Mutating a nanobody against a lipocalin-like protein

The target, a lipocalin-like protein from Epilithonimonas arachidiradicis: MKKLILFALASLSIISCRKDDDESQATIVGTWKIDKHITRYGNGSTVTDVLDDCEIKTNITFSNDGTVSSVGYFKSDESSTNCQIHNSKGTYDYQESNKTITLLLEEEGVTTAEVENLTSNHLTLVAMQHDFDGDGTDDKLIRIFKK

The starting nanobody: DVQLVESGGGLVQAGGSLRVSCAASGRTLSSFTNGWFRQAPGKEREFVAAIRRSGGSTYYADSVKGRFTISRDSAKNTVYLQMNSLKPEDTAVYYCAAGQDLPYRSLRAERYYLYWGQGTQVTVSS

Predicted structure:
Amino acid sequence: MKKLILFALASLSIISCRKDDDESQATIVGTWKIDKHITRYGNGSTVTDVLDDCEIKTNITFSNDGTVSSVGYFKSDESSTNCQIHNSKGTYDYQESNKTITLLLEEEGVTTAEVENLTSNHLTLVAMQHDFDGDGTDDKLIRIFKK
Amino acid sequence: DVQLVESGGGLVQAGGSLRVSCAASGRTLSSFTNGWFRQAPGKEREFVAAIRRSGGSTYYADSVKGRFTISRDSAKNTVYLQMNSLKPEDTAVYYCAAGQDLPYRSLRAERYYLYWGQGTQVTVSS
């Protein structure tokens, strides 16, 4: 066992056994750098949005104490080479069982996103979901982050 | 919720200038990226300009660069579009919008804007 075997009696189980602890279990805690911004349309097609030299520096930090902070970088205009920095901070609540994270950001309000994927080094968030083309299937704005 | 109300549209001669305004109530506009879109009769609504939440970054459609200026007055909770050197092809209903702070290419797509005004008509006569 495989420790499956003790389930039988109880049968359970088990199950699992995976009593080997979750050494590989990912955590949302940490600092994540934006990697990709993708639009997935309701018809299944996808577009990867090109992030410029400022936008690619964007990051978000989730702390153990329930706080979140983010640093957004963007050009002053299309021709600028300098990045402006915008900081946001607040609190978050990650409901792991339903893969939902809720952010309460100071001066920005409440935002809820689906955590579509979370590994030790990748975080995929559905930042926005809406049926923009009216076909009954939502379009999704997806942000992929790396540690 | 935020409500957006555009004003300042009207009839103007080609070559003239006009300023349209978007007053917000309920929440401050500095919490959003603000956009202007326009729709001419029989055409799809198109991006005109955007100003980021910080107020330090502005973006324009190629067809209006150098002629239009987007700005925001936080004290009045109002966003403006100053339109100079107007052409007949600028004739449209102009819509104010508010949305998240997103990558530049996403800011050009109307689907990413959460709140919209009712629009104000701008007519440029030849």
């Amino acid at each position: 066992m495989k420790k499956l075997i003790l389930f039988a009696l109880a049968s359970l189980s088990i199950i699992s056994c995976r009593k080997d602890d979750d050494e590989s279990q990912a955590t949302i805690v940490g600092t994540w750098k934006i990697d990709k911004h993708i639009t997935r349309y309701g018809n299944g097609s996808t577009v990867t949005d090109v992030l410029d030299d400022c936008e690619i520096k964007t990051n978000i930090t989730f702390s153990n104490d329930g706080t979140v902070s983010s640093v957004g970088y963007f050009k002053s205009d299309e021709s600028s080479t300098n990045c402006q920095i915008h900081n946001s901070k607040g609190t978050y609540d990650y409901q792991e069982s339903n893969k939902t994270i809720t952010l309460l950001l100071e001066e920005e309000g409440v935002t809820t996103a689906e955590v579509e994927n979370l590994t030790s080094n990748h975080l995929t968030l559905v930042a926005m979901q809406h049926d923009f083309d009216g076909d009954g299937t939502d379009d999704k704005l997806i942000r992929i982050f790396k540690k | 919720d935020v409500q957006l109300v555009e004003s300042g549209g009207g009839l103007v001669q080609a070559g003239g200038s006009l300023r349209v305004s978007c007053a917000a109530s309920g929440r401050t506009l500095s919490s959003f990226t603000n956009g202007w879109f326009r729709q001419a009769p029989g055409k799809e609504r198109e991006f005109v300009a955007a100003i980021r939440r910080s107020g330090g970054s502005t973006y324009y459609a190629d067809s209006v660069k150098g002629r239009f200026t987007i700005s925001r007055d936080s004290a009045k909770n109002t966003v403006y579009l100053q339109m100079n050197s107007l052409k007949p092809e600028d004739t449209a209903v102009y819509y104010c919008a508010a949305g998240q702070d997103l990558p530049y290419r996403s800011l050009r797509a109307e689907r990413y804007y959460l709140y919209w005004g009712q629009g104000t008509q701008v007519t440029v006569s030849s």

Both chains are numbered sequentially, without an antibody numbering scheme. At the start, the binder's CDR1 touches the target loop carrying E107 and E108. CDR2 meets target E55, F74, H86 and the K75 to E78 loop, while CDR3 reaches target H37, D49, M128 and L141. All structures and outcomes here are computed predictions, not assay measurements. Each mutant is built on and compared with the reference, the best design so far.

1. Could you tell me whether S57->F improves affinity for the target? Result: yes, predicted affinity improves, and this mutant becomes the reference. In CDR2, serine hydrogen-bonded to the backbone of target K75 and touched S76. Phenylalanine instead lies against target F74, Q84 and H86. The pose shifts, costing CDR1 its hydrogen bonds but bringing binder Q100 to target A127 and M128. Covering an aromatic patch with a ring plausibly outweighs the lost bonds.

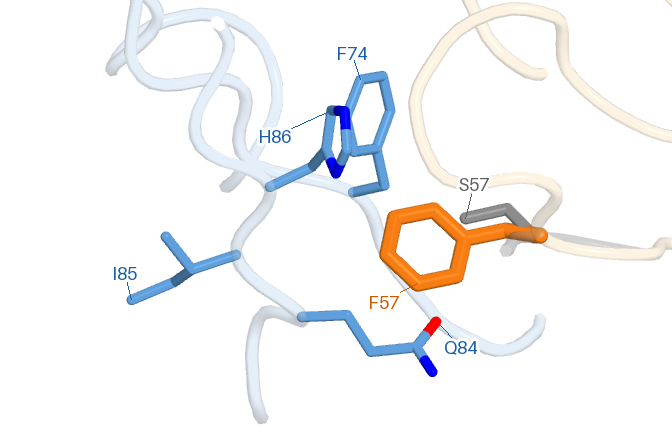
S57->F near target F74, Q84 and H86, with the old binder laid onto the new pose, the old side chain gray, the new one orange and target residues blue. In every panel, a dashed line is a polar contact in that particular model; the text counts only contacts that most of the models share.

2. If I introduce F57->W/D101->Q/Y112->E, does binding go down? Result: yes, predicted binding drops sharply, and no reliable pose emerges. In the reference, F57 covers the aromatic patch, the backbone of D101 bonds to target R143, and Y112 bonds to target T39 and D49 while touching L141. Glutamate near D49 could be repelled, or tryptophan could be too bulky, but the three mutations cannot be separated.

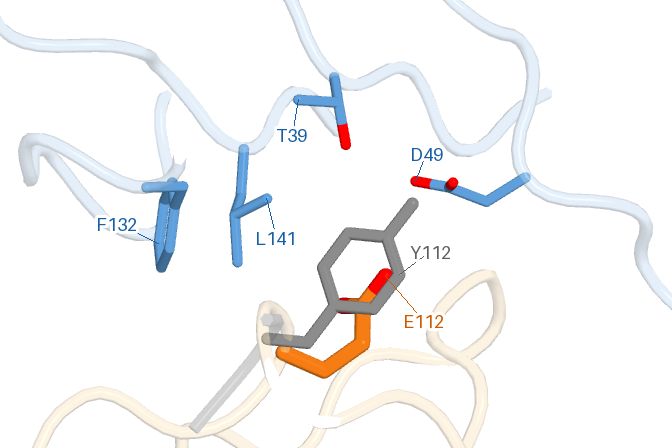
Y112->E near target T39, D49 and L141, with the mutant laid onto the earlier pose.

3. Is S31->D positive, negative or null for affinity? Result: strongly negative, by prediction. This CDR1 serine only grazes target E108, and aspartate makes no lasting contact. Lost contacts hardly explain so large a drop. A likelier cause is the added negative charge beside the acidic loop of target E107 and E108.

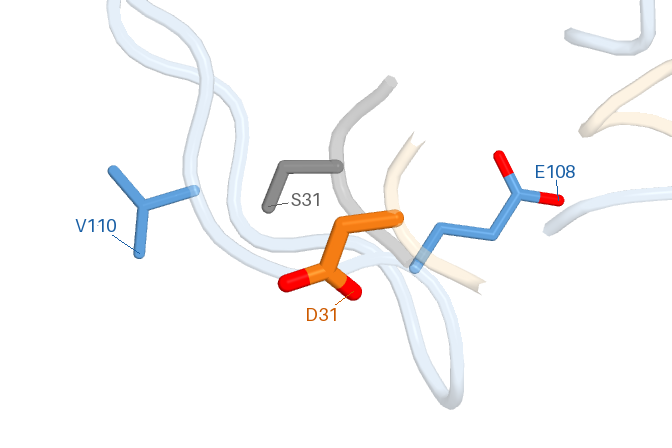
S31->D near target E108 and V110.

4. Does R53->L improve the binder's affinity? Result: no, predicted affinity falls steeply. The CDR2 arginine rested against target E108, whereas leucine finds no stable partner. The salt bridge from binder R52 to target E55 also goes, as do the contacts of binder S54 and F57 with target F74. A long, positive side chain beside the acidic loop may help hold all of CDR2 in place.

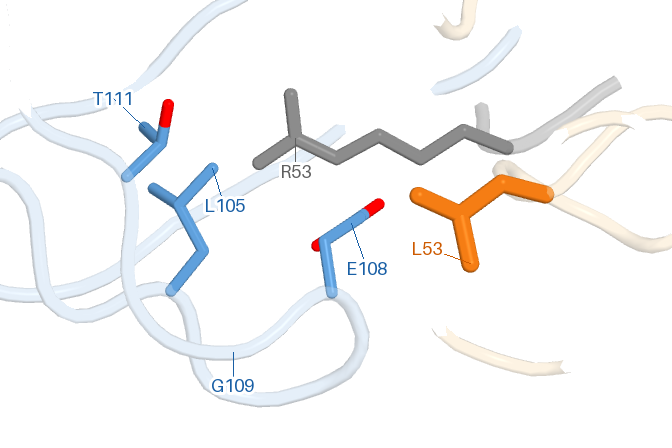
R53->L near target L105, E108 and T111.

5. With S54->F/Q100->F/P103->T, does binding go down? Result: no, it is predicted to go up, and all three mutations enter the reference. In CDR2, S54 touched only target F74, while F54 also reaches H86 and E108. In CDR3, F100 trades glutamine's hydrogen bond to the backbone of target A127 for packing against A127, keeps M128 and L141, and bonds through its backbone to R143. T103 retains proline's contact with target H37, leaves L51 and hydrogen-bonds to D49. Binder R53 lets go of target E108, and Y112 loses its hydrogen bonds. More nonpolar burial and the D49 bond could both help, though this mutant alone cannot apportion the credit.

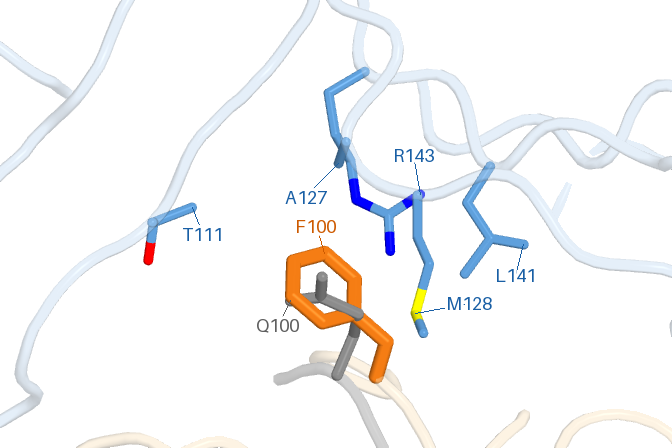
Q100->F near target A127, M128, L141 and R143.

6. How does Y104->L rate for affinity: positive, negative or null? Result: positive, most likely, as modelled, and L104 joins the reference. This CDR3 tyrosine lay along target K75, D77 and E78. Leucine gives up D77 but keeps the other two, along with the backbone hydrogen bond to target E55. A smaller side chain may fit the loop more easily, but the contacts do not clearly explain the gain.

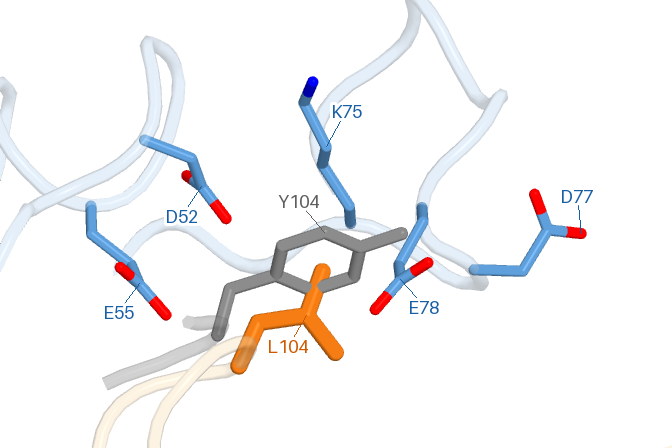
Y104->L near target E55, K75, D77 and E78.

7. Can you say whether L114->T improves affinity? Result: no, predicted affinity is steady, and the reference keeps leucine. Late in CDR3, threonine touches the same target residues, M128, H130 and F132. Leucine's extra nonpolar bulk seems to add little here.

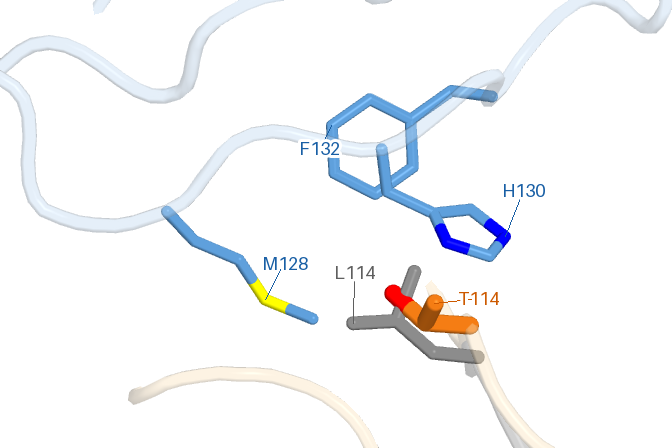
L114->T near target M128, H130 and F132.

8. If I introduce F54->N/F57->L/T103->P, does binding weaken? Result: yes, predicted binding drops a long way. N54 keeps target H86 and E108 but loses F74 and L105. L57 keeps only F74, losing Q84 and H86. P103 exchanges the hydrogen bond to target D49 for contact with L51. Binder R53 gains a salt bridge to target E108, which does not compensate. Thinner coverage of the aromatic patch and the missing D49 bond are both plausible causes.

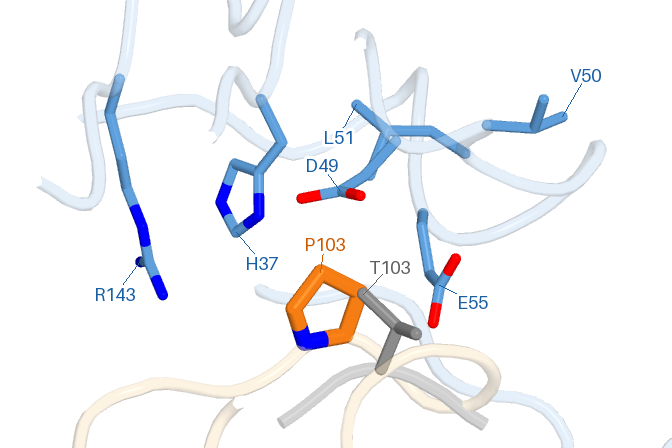
T103->P near target H37, D49 and L51.

9. Is T103->P by itself positive, negative or null? Result: negative, most likely, for predicted affinity. Proline again touches target H37 and L51, but has no hydroxyl to offer D49. Binder F54 also slips off target F74, and L104 off K75. This supports a real contribution from threonine. The drop is smaller than in mutant 8, suggesting that losing one or both CDR2 rings did further harm there.

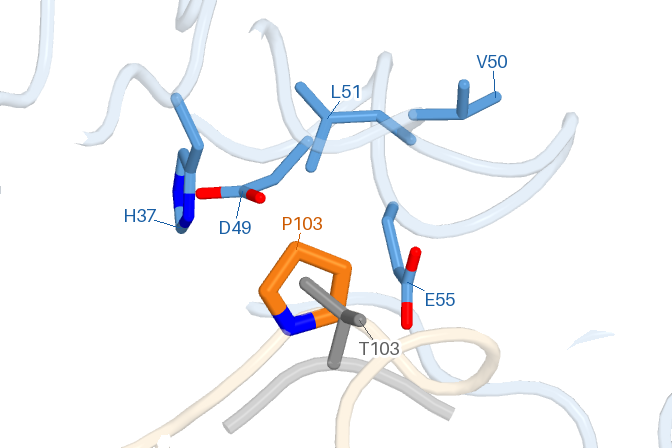
T103->P near target H37, D49, V50 and L51.

10. Would S31->F/F54->D/D101->S improve affinity? Result: no, predicted affinity is much lower. In the current reference, S31 hydrogen-bonds to the backbone of target E108, whereas F31 merely brushes E108 and V110. D54 keeps target F74 and H86 but loses L105 and E108. D101 had only faint contact with target H37 and R143, and S101 has none that persists. The pose moves, and binder R52 loses its salt bridge to target E55. Another carboxylate near the acidic loop is a reasonable suspect, though no mutation is isolated.

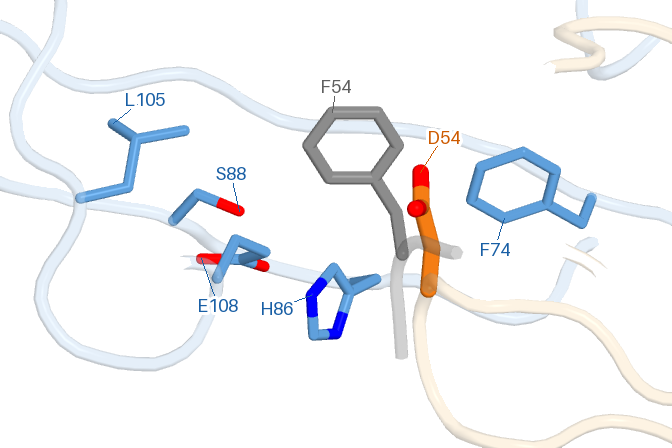
F54->D near target F74, H86, L105 and E108.

11. If I make R52->G/R53->K/F100->Y, does binding go down? Result: yes, predicted binding falls drastically, leaving no trustworthy pose to inspect. In the reference, R52 pairs with target E55 and leans on F74, R53 hydrogen-bonds to target T111, and F100 covers target A127, M128 and L141. Glycine removes the R52 side chain altogether, making it the most obvious suspect, but the two milder mutations could contribute.

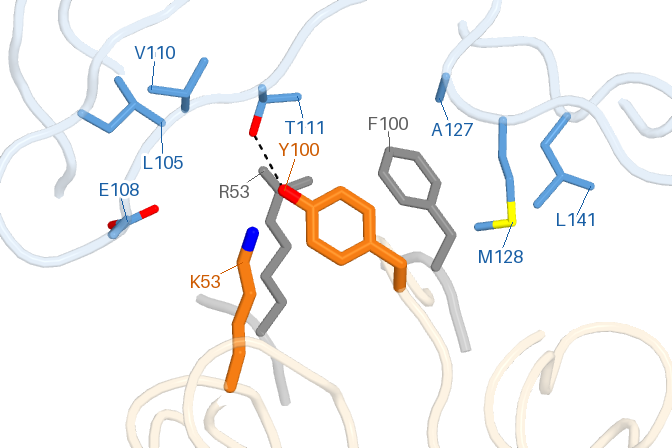
F100->Y and R53->K near target E108, T111, A127, M128 and L141.

12. Would you rate T103->N as positive, negative or null? Result: negative, most likely, in the prediction. Asparagine preserves the hydrogen bond to target D49 but loses the packing against H37 and D49. Binder L104 also loses its backbone bond to target E55, and binder R108 its salt bridge to target E78. Proline offered packing without the bond, and asparagine offers the reverse, so threonine probably suits this spot by supplying both.

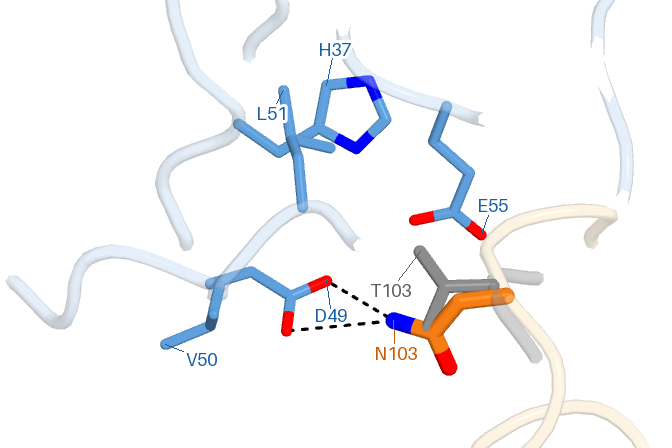
T103->N near target H37, D49 and E55.

13. Could you tell me whether L114->H improves affinity? Result: no, computed affinity is about the same, and the reference stands. Histidine keeps target F132 and exchanges M128 and H130 for L141. Together with the threonine mutant, this suggests that the exact contacts here matter little.

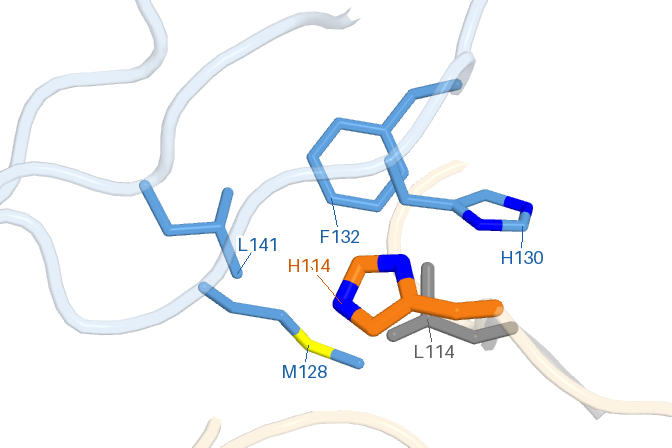
L114->H near target M128, H130, F132 and L141.

14. If I introduce L114->A, does binding go down? Result: no, it is predicted to hold steady, and leucine stays. Even alanine touches target M128, H130 and F132, and its backbone adds a hydrogen bond to H130. That bond might offset the lost bulk, but a tolerant position is the simpler explanation for all three substitutions.

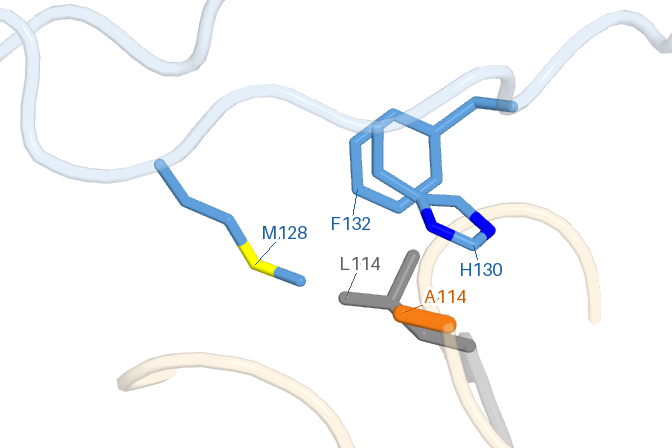
L114->A near target M128, H130 and F132.

15. Is F100->Y alone positive, negative or null for affinity? Result: null, most likely, as computed, so phenylalanine stays. Tyrosine covers the same target A127, M128 and L141, and adds packing and a backbone hydrogen bond with R143, for no clear gain. The shared ring seems to be what counts. This also points to R52->G, R53->K or both as the cause of the collapse in mutant 11.

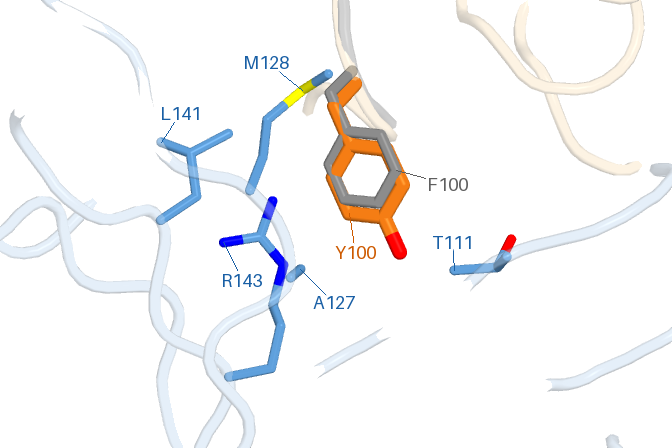
F100->Y near target A127, M128, L141 and R143.

The best design overall is mutant 6, which carries S54->F/S57->F/Q100->F/P103->T/Y104->L. It is predicted to bind far better than the starting nanobody, with a confidently modelled interface.

Its sequence: DVQLVESGGGLVQAGGSLRVSCAASGRTLSSFTNGWFRQAPGKEREFVAAIRRFGGFTYYADSVKGRFTISRDSAKNTVYLQMNSLKPEDTAVYYCAAGFDLTLRSLRAERYYLYWGQGTQVTVSS

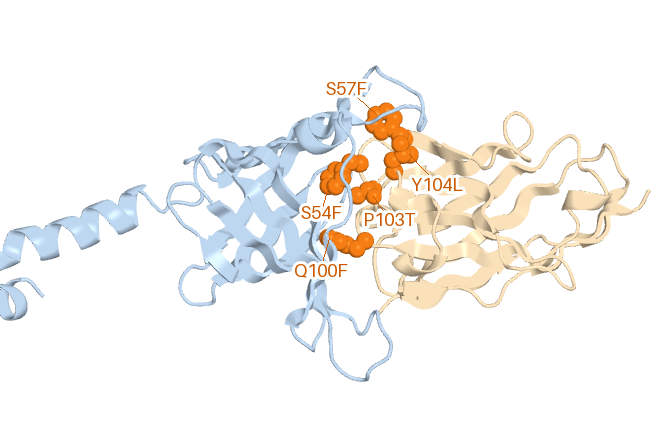
The whole final complex, with the target pale blue, the binder pale orange and the side chains that differ from the start as orange spheres.

What does this target want from a binder? The predictions favor aromatic cover for target F74 and H86, supplied by phenylalanine at binder position 57 and, on less direct evidence, at 54. They favor keeping binder R52 paired with target E55, and R53 beside the acidic loop, where it bonds to target T111. In CDR3, they favor threonine at 103 to reach both target H37 and D49, and leucine over tyrosine at 104 against target K75 and E78. Phenylalanine and tyrosine serve equally at 100, over target A127, M128 and L141, while 114 accepts every side chain tried.

The predictions argue against aspartate at binder position 31, leucine at 53, and proline or asparagine at 103. The combined mutants add more tentative warnings against stripping the side chain from 52, removing the CDR2 rings, or placing acidic residues at 54 or 112, close to the target's own carboxylates.